# Design review: a minibinder for an EfeO-type cupredoxin-like protein

The target was an EfeO-type cupredoxin-like domain-containing protein from the Terrabacteria group.

Target sequence, possibly a single domain of the protein: MNKVEITVDGGYKPSEVKVKVGEPVKLVFNRISDKGCLDQLNIPALNVKQQDLPLNEPQEFELDTSKAGEVDFACGMNMFKGKVVIE

Starting binder sequence: DKDYEAKKEYNYFVYNFFKNMDMLSYKIKTENKKLKKFYFKKMKNLIEALVKQYKESQKKAPSKKIKRFARRLYLKAHRMGMKEFKKQKKIAYA

Structure prediction before any mutation:
Amino acid sequence: MNKVEITVDGGYKPSEVKVKVGEPVKLVFNRISDKGCLDQLNIPALNVKQQDLPLNEPQEFELDTSKAGEVDFACGMNMFKGKVVIE
Amino acid sequence: DKDYEAKKEYNYFVYNFFKNMDMLSYKIKTENKKLKKFYFKKMKNLIEALVKQYKESQKKAPSKKIKRFARRLYLKAHRMGMKEFKKQKKIAYA
Repeated sequence: MNKVEITVDGGYKPSEVKVKVGEPVKLVFNRISDKGCLDQLNIPALNVKQQDLPLNEPQEFELDTSKAGEVDFACGMNMFKGKVVIE
Repeated sequence: DKDYEAKKEYNYFVYNFFKNMDMLSYKIKTENKKLKKFYFKKMKNLIEALVKQYKESQKKAPSKKIKRFARRLYLKAHRMGMKEFKKQKKIAYA
């Protein structure tokens, strides 16, 4: 299982992630500051709606990488956006 | 076209900025003292997000034309947002 860590600190670092089709992936969002409007997360493809990202408590999400595509994510206010590209 | 996509991105960000500023202003006006401070802090963070996005746009704009468009758009939004922020600060700490 490949873990891809996204640091949440006034933005998403990284904001775009490329992964290979067929490789199991777990996204890990680690919010390390109160900067920006990043205290909640939306991942529409995973039906994650305004899920809290507590400070310094990593939140993990398993992705289905069996097909190529894009998985969008955004903050709860849809101000900051990112994506995972499966290719 | 890169110019078109950049303008779309910038307009979308500013649209959501004002939508969220309006919602937060309402919450600060109508909630109890503890929640007023909470929503005011979110408003402060929203303004900081706008400043960050402005700086990013000036680094990554695909053309001089789009760089100028973004500058005008974000500076106007910031001016309007700061006016509201100052008003809501008085309410939150009254």

All structures and binding outcomes here were computed, not measured.

## Binder helices 1 and 2 along the target's loops

The first candidate changed binder lysine 42 to asparagine and was predicted to grip the target less tightly than the start. On helix 2, Lys42 had formed a salt bridge with target Asp39 and rested against target Met77. The variant could not be placed reliably, but a shorter, neutral side chain presumably gave up that charge pairing. The starting design remained the current lead.

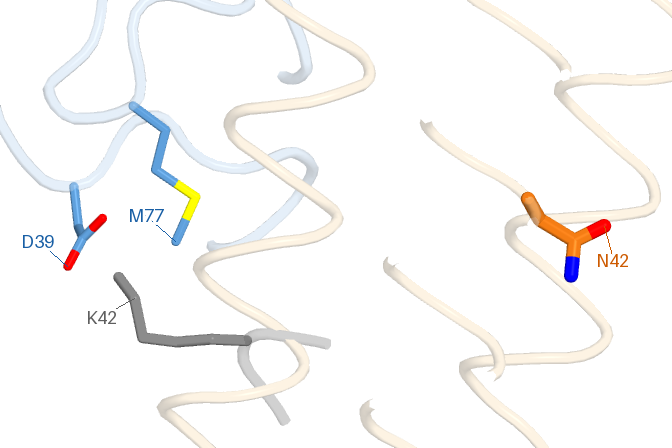
Lysine 42 to asparagine, overlaid on the earlier pose, with the old side chain gray, the new one orange, and target Asp39 and Met77 blue. Dashes in these pictures mark polar contacts in a single prediction; the text follows the consensus of the predictions, so the two can differ.

Changing phenylalanine 13 to tryptophan, on helix 1, had no clear effect on predicted binding and was not kept. Either ring lay against target Met79. Binder Asn16 gained contact with that methionine, while binder Phe17, Leu24 and Lys52 lost their packing against target Met79, Met77 and Gly10, respectively.

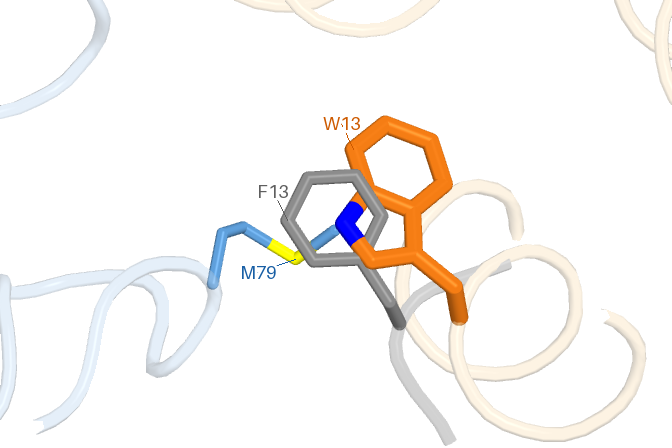
Phenylalanine 13 to tryptophan, beside target Met79.

For the leucine 46 to tyrosine variant, modelled binding deteriorated, so leucine stayed. Leu46 had pressed against target Met79 from helix 2. No dependable pose emerged with tyrosine, whose large ring and polar hydroxyl may have fitted poorly in a nonpolar space.

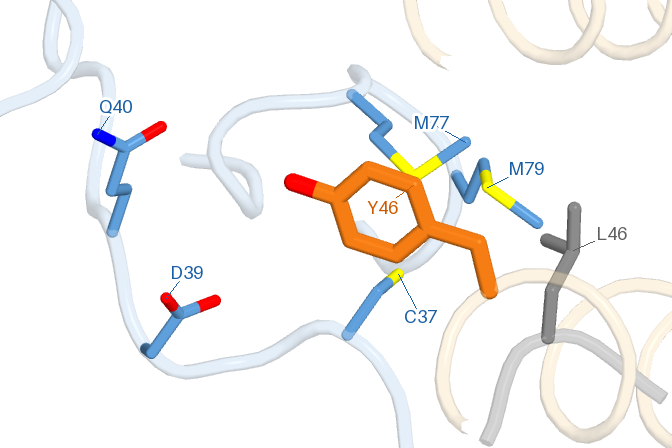
Leucine 46 to tyrosine, with target Cys37, Asp39, Gln40, Met77 and Met79.

The tyrosine 12 to asparagine form was predicted to hold the target about as tightly as the current lead and was set aside. On helix 1, Tyr12 had leaned on target Lys81, which Asn12 only grazed. That contact apparently contributed little.

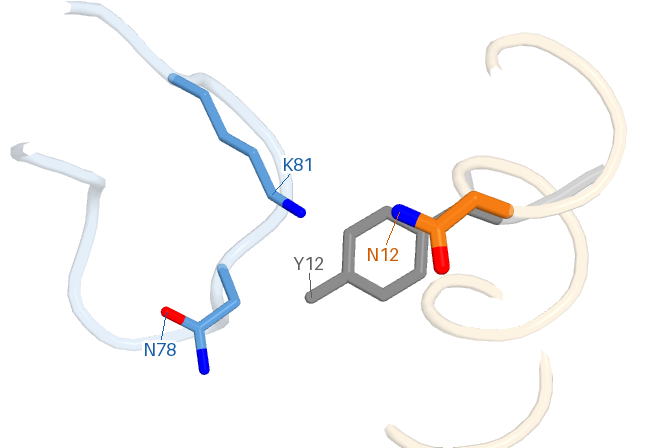
Tyrosine 12 to asparagine, near target Asn78 and Lys81.

Changing alanine 49 to glycine was computed to be unfavorable, and alanine was retained. Its methyl group had met target Phe80 from helix 2. The variant's placement was uncertain, but glycine removes that methyl and tends to destabilize helices, either of which could explain the loss.

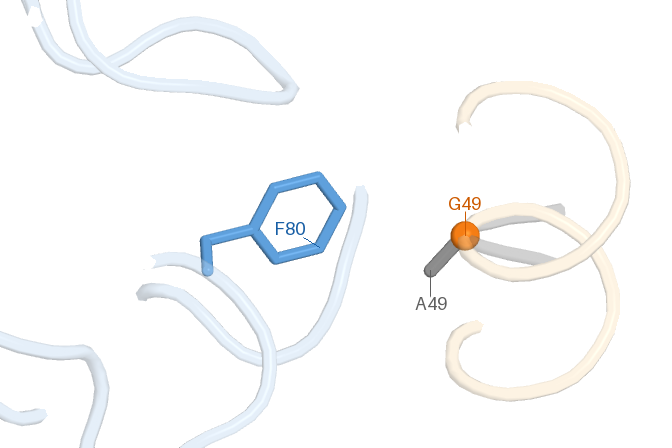
Alanine 49 to glycine, beside target Phe80.

For the glutamine 53 to leucine variant, predicted binding improved, and this candidate became the current lead. Gln53, on helix 2, had made no lasting contact, whereas Leu53 settled against target Met79 and Phe80. Binder Phe13 replaced Tyr12 against target Lys81, and binder Leu46 reached target Met77. Covering more of the target's nonpolar loop surface was the likely benefit.

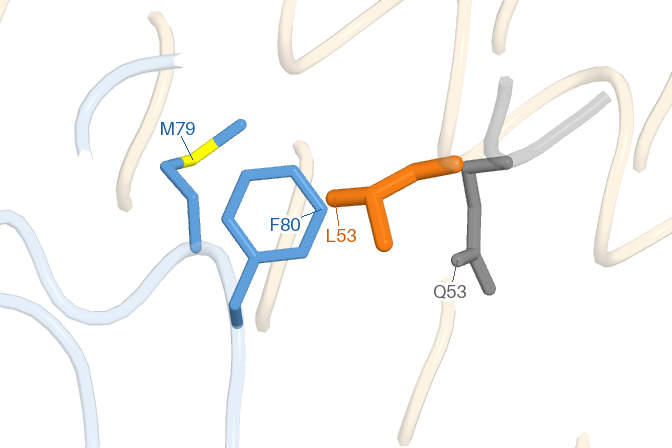
Glutamine 53 to leucine, with target Met79 and Phe80.

The alanine 49 to methionine form was predicted to grip far less tightly and was dropped. In the current lead, Ala49 sat against both target Met79 and Phe80. Methionine gave no trustworthy pose, probably because it was too long for the gap. Together with the glycine result, this suggested room for a methyl group and little more.

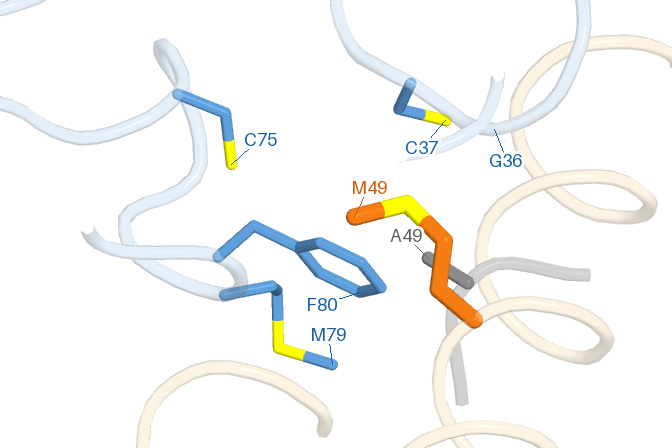
Alanine 49 to methionine, with target Gly36, Cys37, Cys75, Met79 and Phe80.

## The rim of the interface and the face of helix 1

Changing asparagine 11 to tyrosine had no appreciable effect on computed binding and was not carried forward. Neither residue at this helix 1 position made sustained contact with the target, so the added ring presumably had nothing to engage.

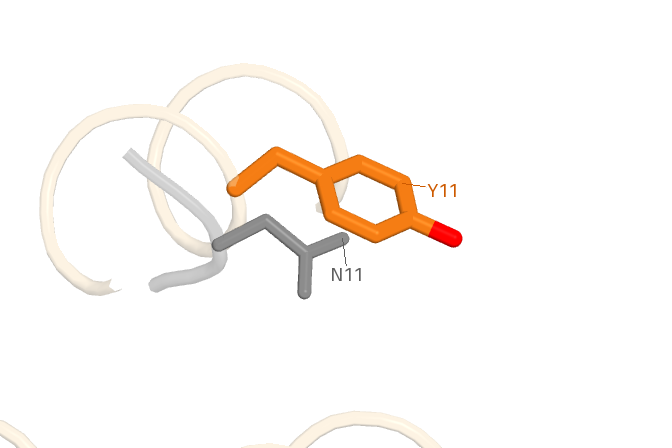
Asparagine 11 to tyrosine, with no target residue close enough to draw.

For the lysine 52 to leucine variant, modelled binding improved, making it the current lead with Leu53 retained. On helix 2, Lys52 had hydrogen-bonded to the backbone of target Gly10 and touched target Phe80. Leu52 gave up the bond and nestled against both residues. Binder Glu48 also gained contact with target Lys35 and a hydrogen bond to the backbone of target Gly36. Better seating of the helix may have outweighed the lost bond.

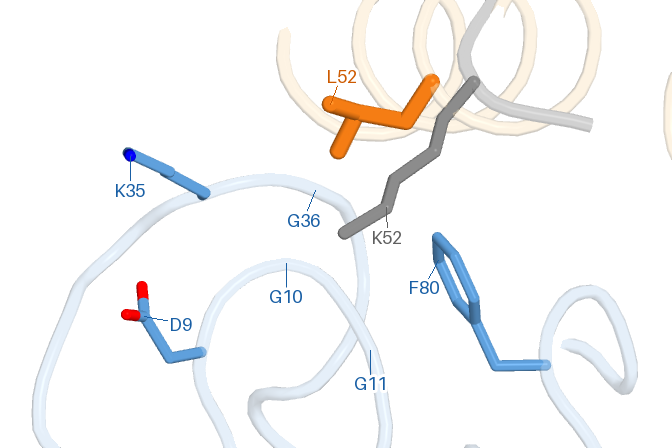
Lysine 52 to leucine, with target Asp9, Gly10, Gly11, Lys35, Gly36 and Phe80.

The leucine 52 to phenylalanine form was expected to hold the target less tightly, so Leu52 stayed. The ring still met target Phe80 but no longer Gly10, and binder Glu48 lost its newly gained interactions. Nonpolar character alone seemed insufficient, with leucine's branched shape fitting better than a flat ring.

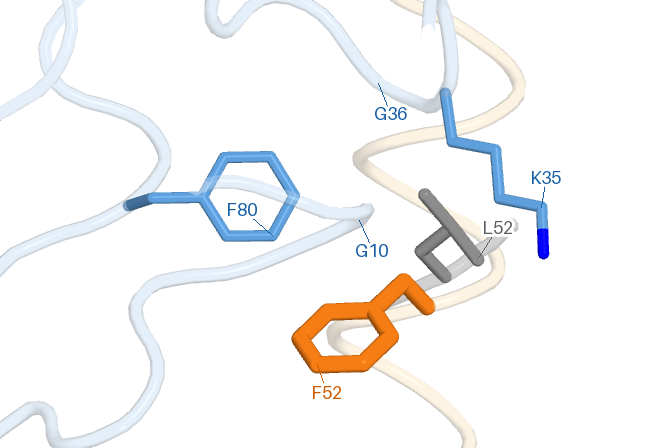
Leucine 52 to phenylalanine, with target Gly10, Lys35, Gly36 and Phe80.

Changing tyrosine 12 to glutamate was predicted to be neutral, and the current lead stood. Tyr12 by then only brushed target Asn78. Glu12 formed a salt bridge with target Lys81, while binder Ala49 lost touch with target Met79. A charge pair at an interface's edge competes with water, which may explain the lack of benefit.

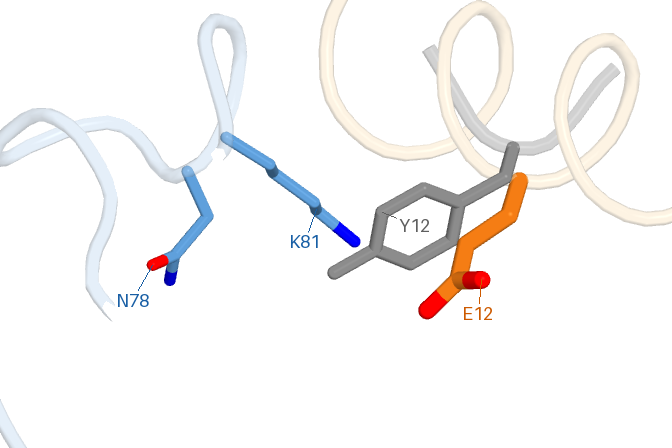
Tyrosine 12 to glutamate, near target Asn78 and Lys81.

For the phenylalanine 17 to threonine variant, computed binding weakened, and the edit was discarded. Phe17 had lain against target Met79 from helix 1. Thr17 scarcely reached that methionine, and binder Ala49 also lost contact with it. The small, polar replacement probably left this nonpolar side chain poorly covered.

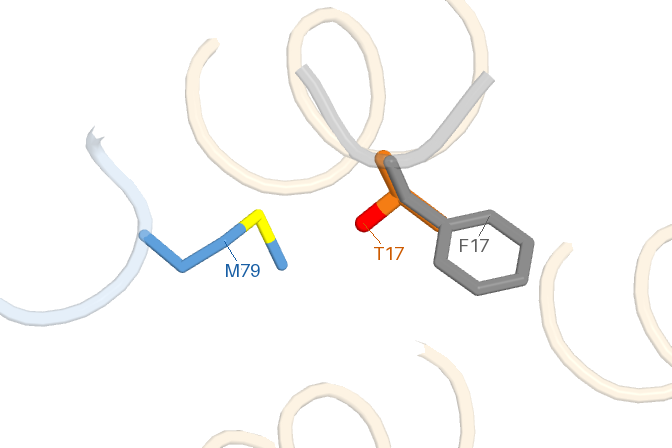
Phenylalanine 17 to threonine, beside target Met79.

The tyrosine 12 to histidine form was predicted to grip about as tightly, so tyrosine remained. His12 exchanged a glancing contact with target Asn78 for a hydrogen bond to target Lys81, while binder Phe13 and Ala49 stopped packing against target Met79. As with asparagine and glutamate, the position seemed largely indifferent to its side chain.

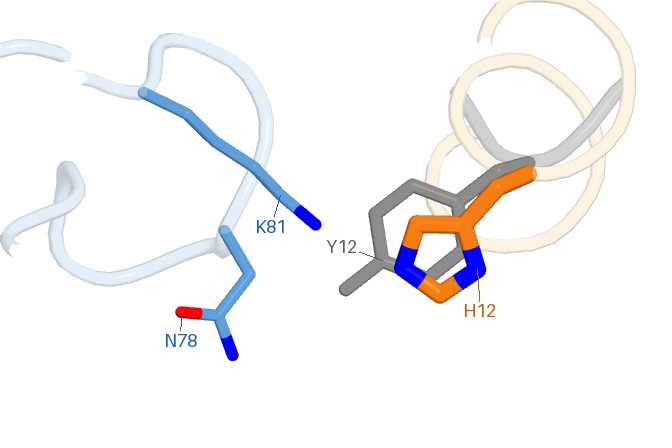
Tyrosine 12 to histidine, near target Asn78 and Lys81.

## The target's Gly36 loop

Changing binder glutamate 48 to aspartate had essentially no effect on modelled binding and was not adopted. From helix 2, both acids touched target Gly36 and hydrogen-bonded to its backbone. Only the longer glutamate lay against target Lys35, suggesting that this contact was dispensable.

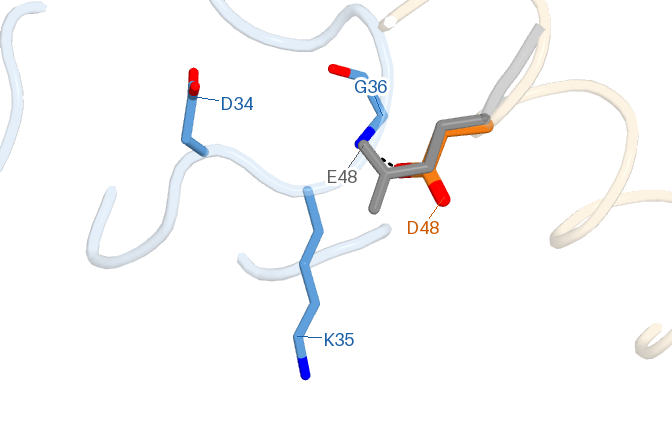
Glutamate 48 to aspartate, with target Asp34, Lys35 and Gly36.

For the glutamate 48 to lysine variant, predicted binding deteriorated sharply, and Glu48 was kept. With no reliable pose, the cause could only be inferred. Unlike either acid, a lysine side chain cannot accept a hydrogen bond from the backbone, and it would bring positive charge close to target Lys35.

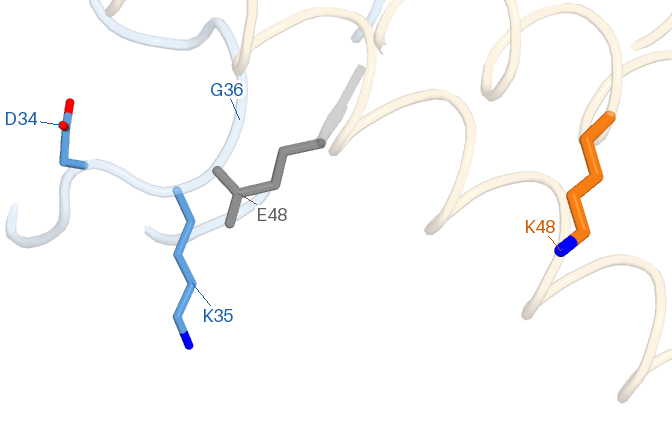
Glutamate 48 to lysine, overlaid on the earlier pose, with target Asp34, Lys35 and Gly36.

## Around target Met79

The leucine 53 to methionine form of the binder was computed to grip less tightly and was rejected. Met53 kept leucine's contact with target Phe80 but not with Met79. Binder Ala49 also lost target Met79, and binder Tyr12 replaced Phe13 against target Lys81. Branched leucine apparently spanned the two nonpolar residues better than flexible methionine or polar glutamine.

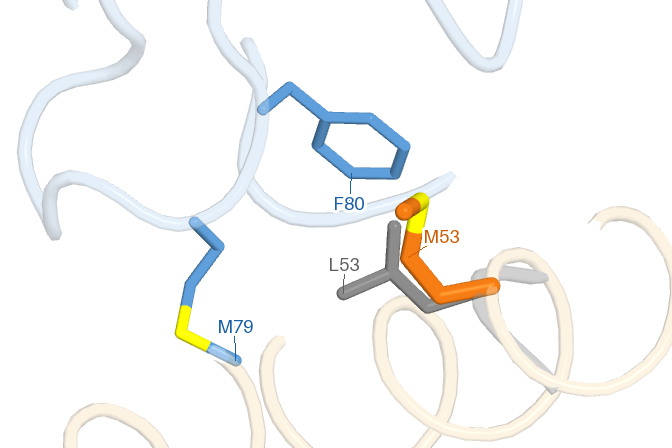
Leucine 53 to methionine, with target Met79 and Phe80.

Changing asparagine 16 to valine was predicted to be unfavorable, leaving the current lead in place. Asn16, on helix 1, had hydrogen-bonded to the backbone of target Asn78. Val16 instead touched target Met79, which binder Phe13 no longer did. The new nonpolar contact seemingly could not repay the lost hydrogen bond.

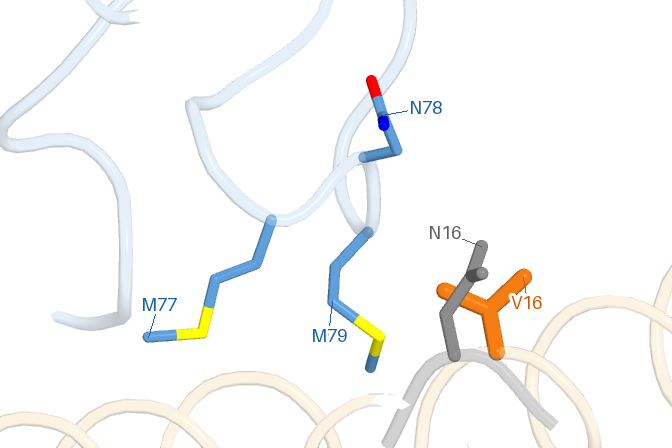
Asparagine 16 to valine, with target Met77, Asn78 and Met79.

For the phenylalanine 13 to leucine variant, modelled binding improved, and it became the current lead. Leu13 stayed against target Met79 but gave up the ring's contact with target Lys81, and binder Ala49 lost contact with target Met79. These changes did not explain the gain, although leucine may have fitted more comfortably than either aromatic residue.

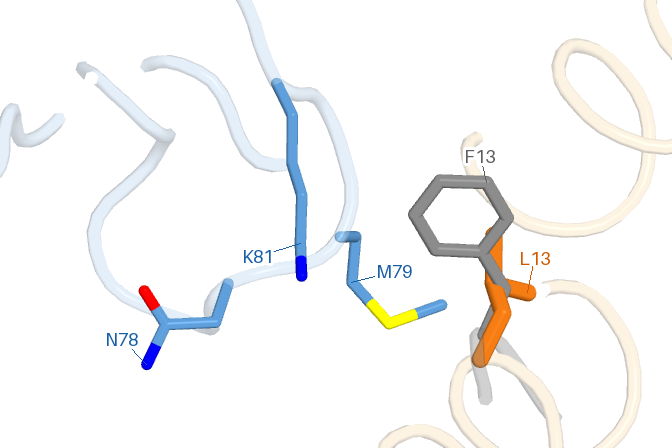
Phenylalanine 13 to leucine, with target Asn78, Met79 and Lys81.

## The whole interface

The best design combined glutamine 53 to leucine, lysine 52 to leucine and phenylalanine 13 to leucine. It was predicted to bind far better than the start, and its interface was modelled with confidence.

Final binder sequence: DKDYEAKKEYNYLVYNFFKNMDMLSYKIKTENKKLKKFYFKKMKNLIEALVLLYKESQKKAPSKKIKRFARRLYLKAHRMGMKEFKKQKKIAYA

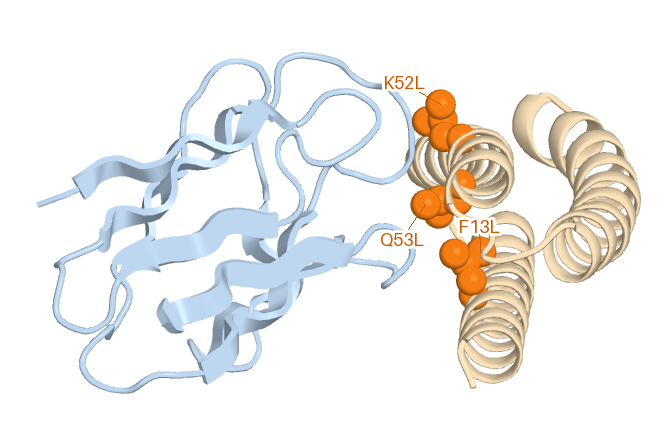
The final complex, with the target pale blue, the binder pale orange and side chains that differ from the start as orange spheres.

The predictions favored a closely fitted nonpolar surface over target Met77, Met79 and Phe80. On the binder, that meant leucine at 13, 46, 52 and 53, phenylalanine at 17 and a small alanine at 49. Around this core, they favored Asn16 for its hydrogen bond to the backbone of target Asn78, Lys42 opposite target Asp39, and either acid at 48 for the backbone of target Gly36. Binder Asn20 and Leu24 met target Met77, binder Lys41 paired with target Asp34, and binder Asn45 touched target Gly36, but these positions were never varied.

The predictions argued most strongly against methionine at binder position 49 and lysine at 48. They also disfavored glycine at 49, the aromatic rings tried at 46 and 52, methionine at 53, threonine at 17, and giving up the hydrogen bond at 16 or the charge at 42. The edits at 11 and 12 offered no predicted gain, even when they added a salt bridge or hydrogen bond.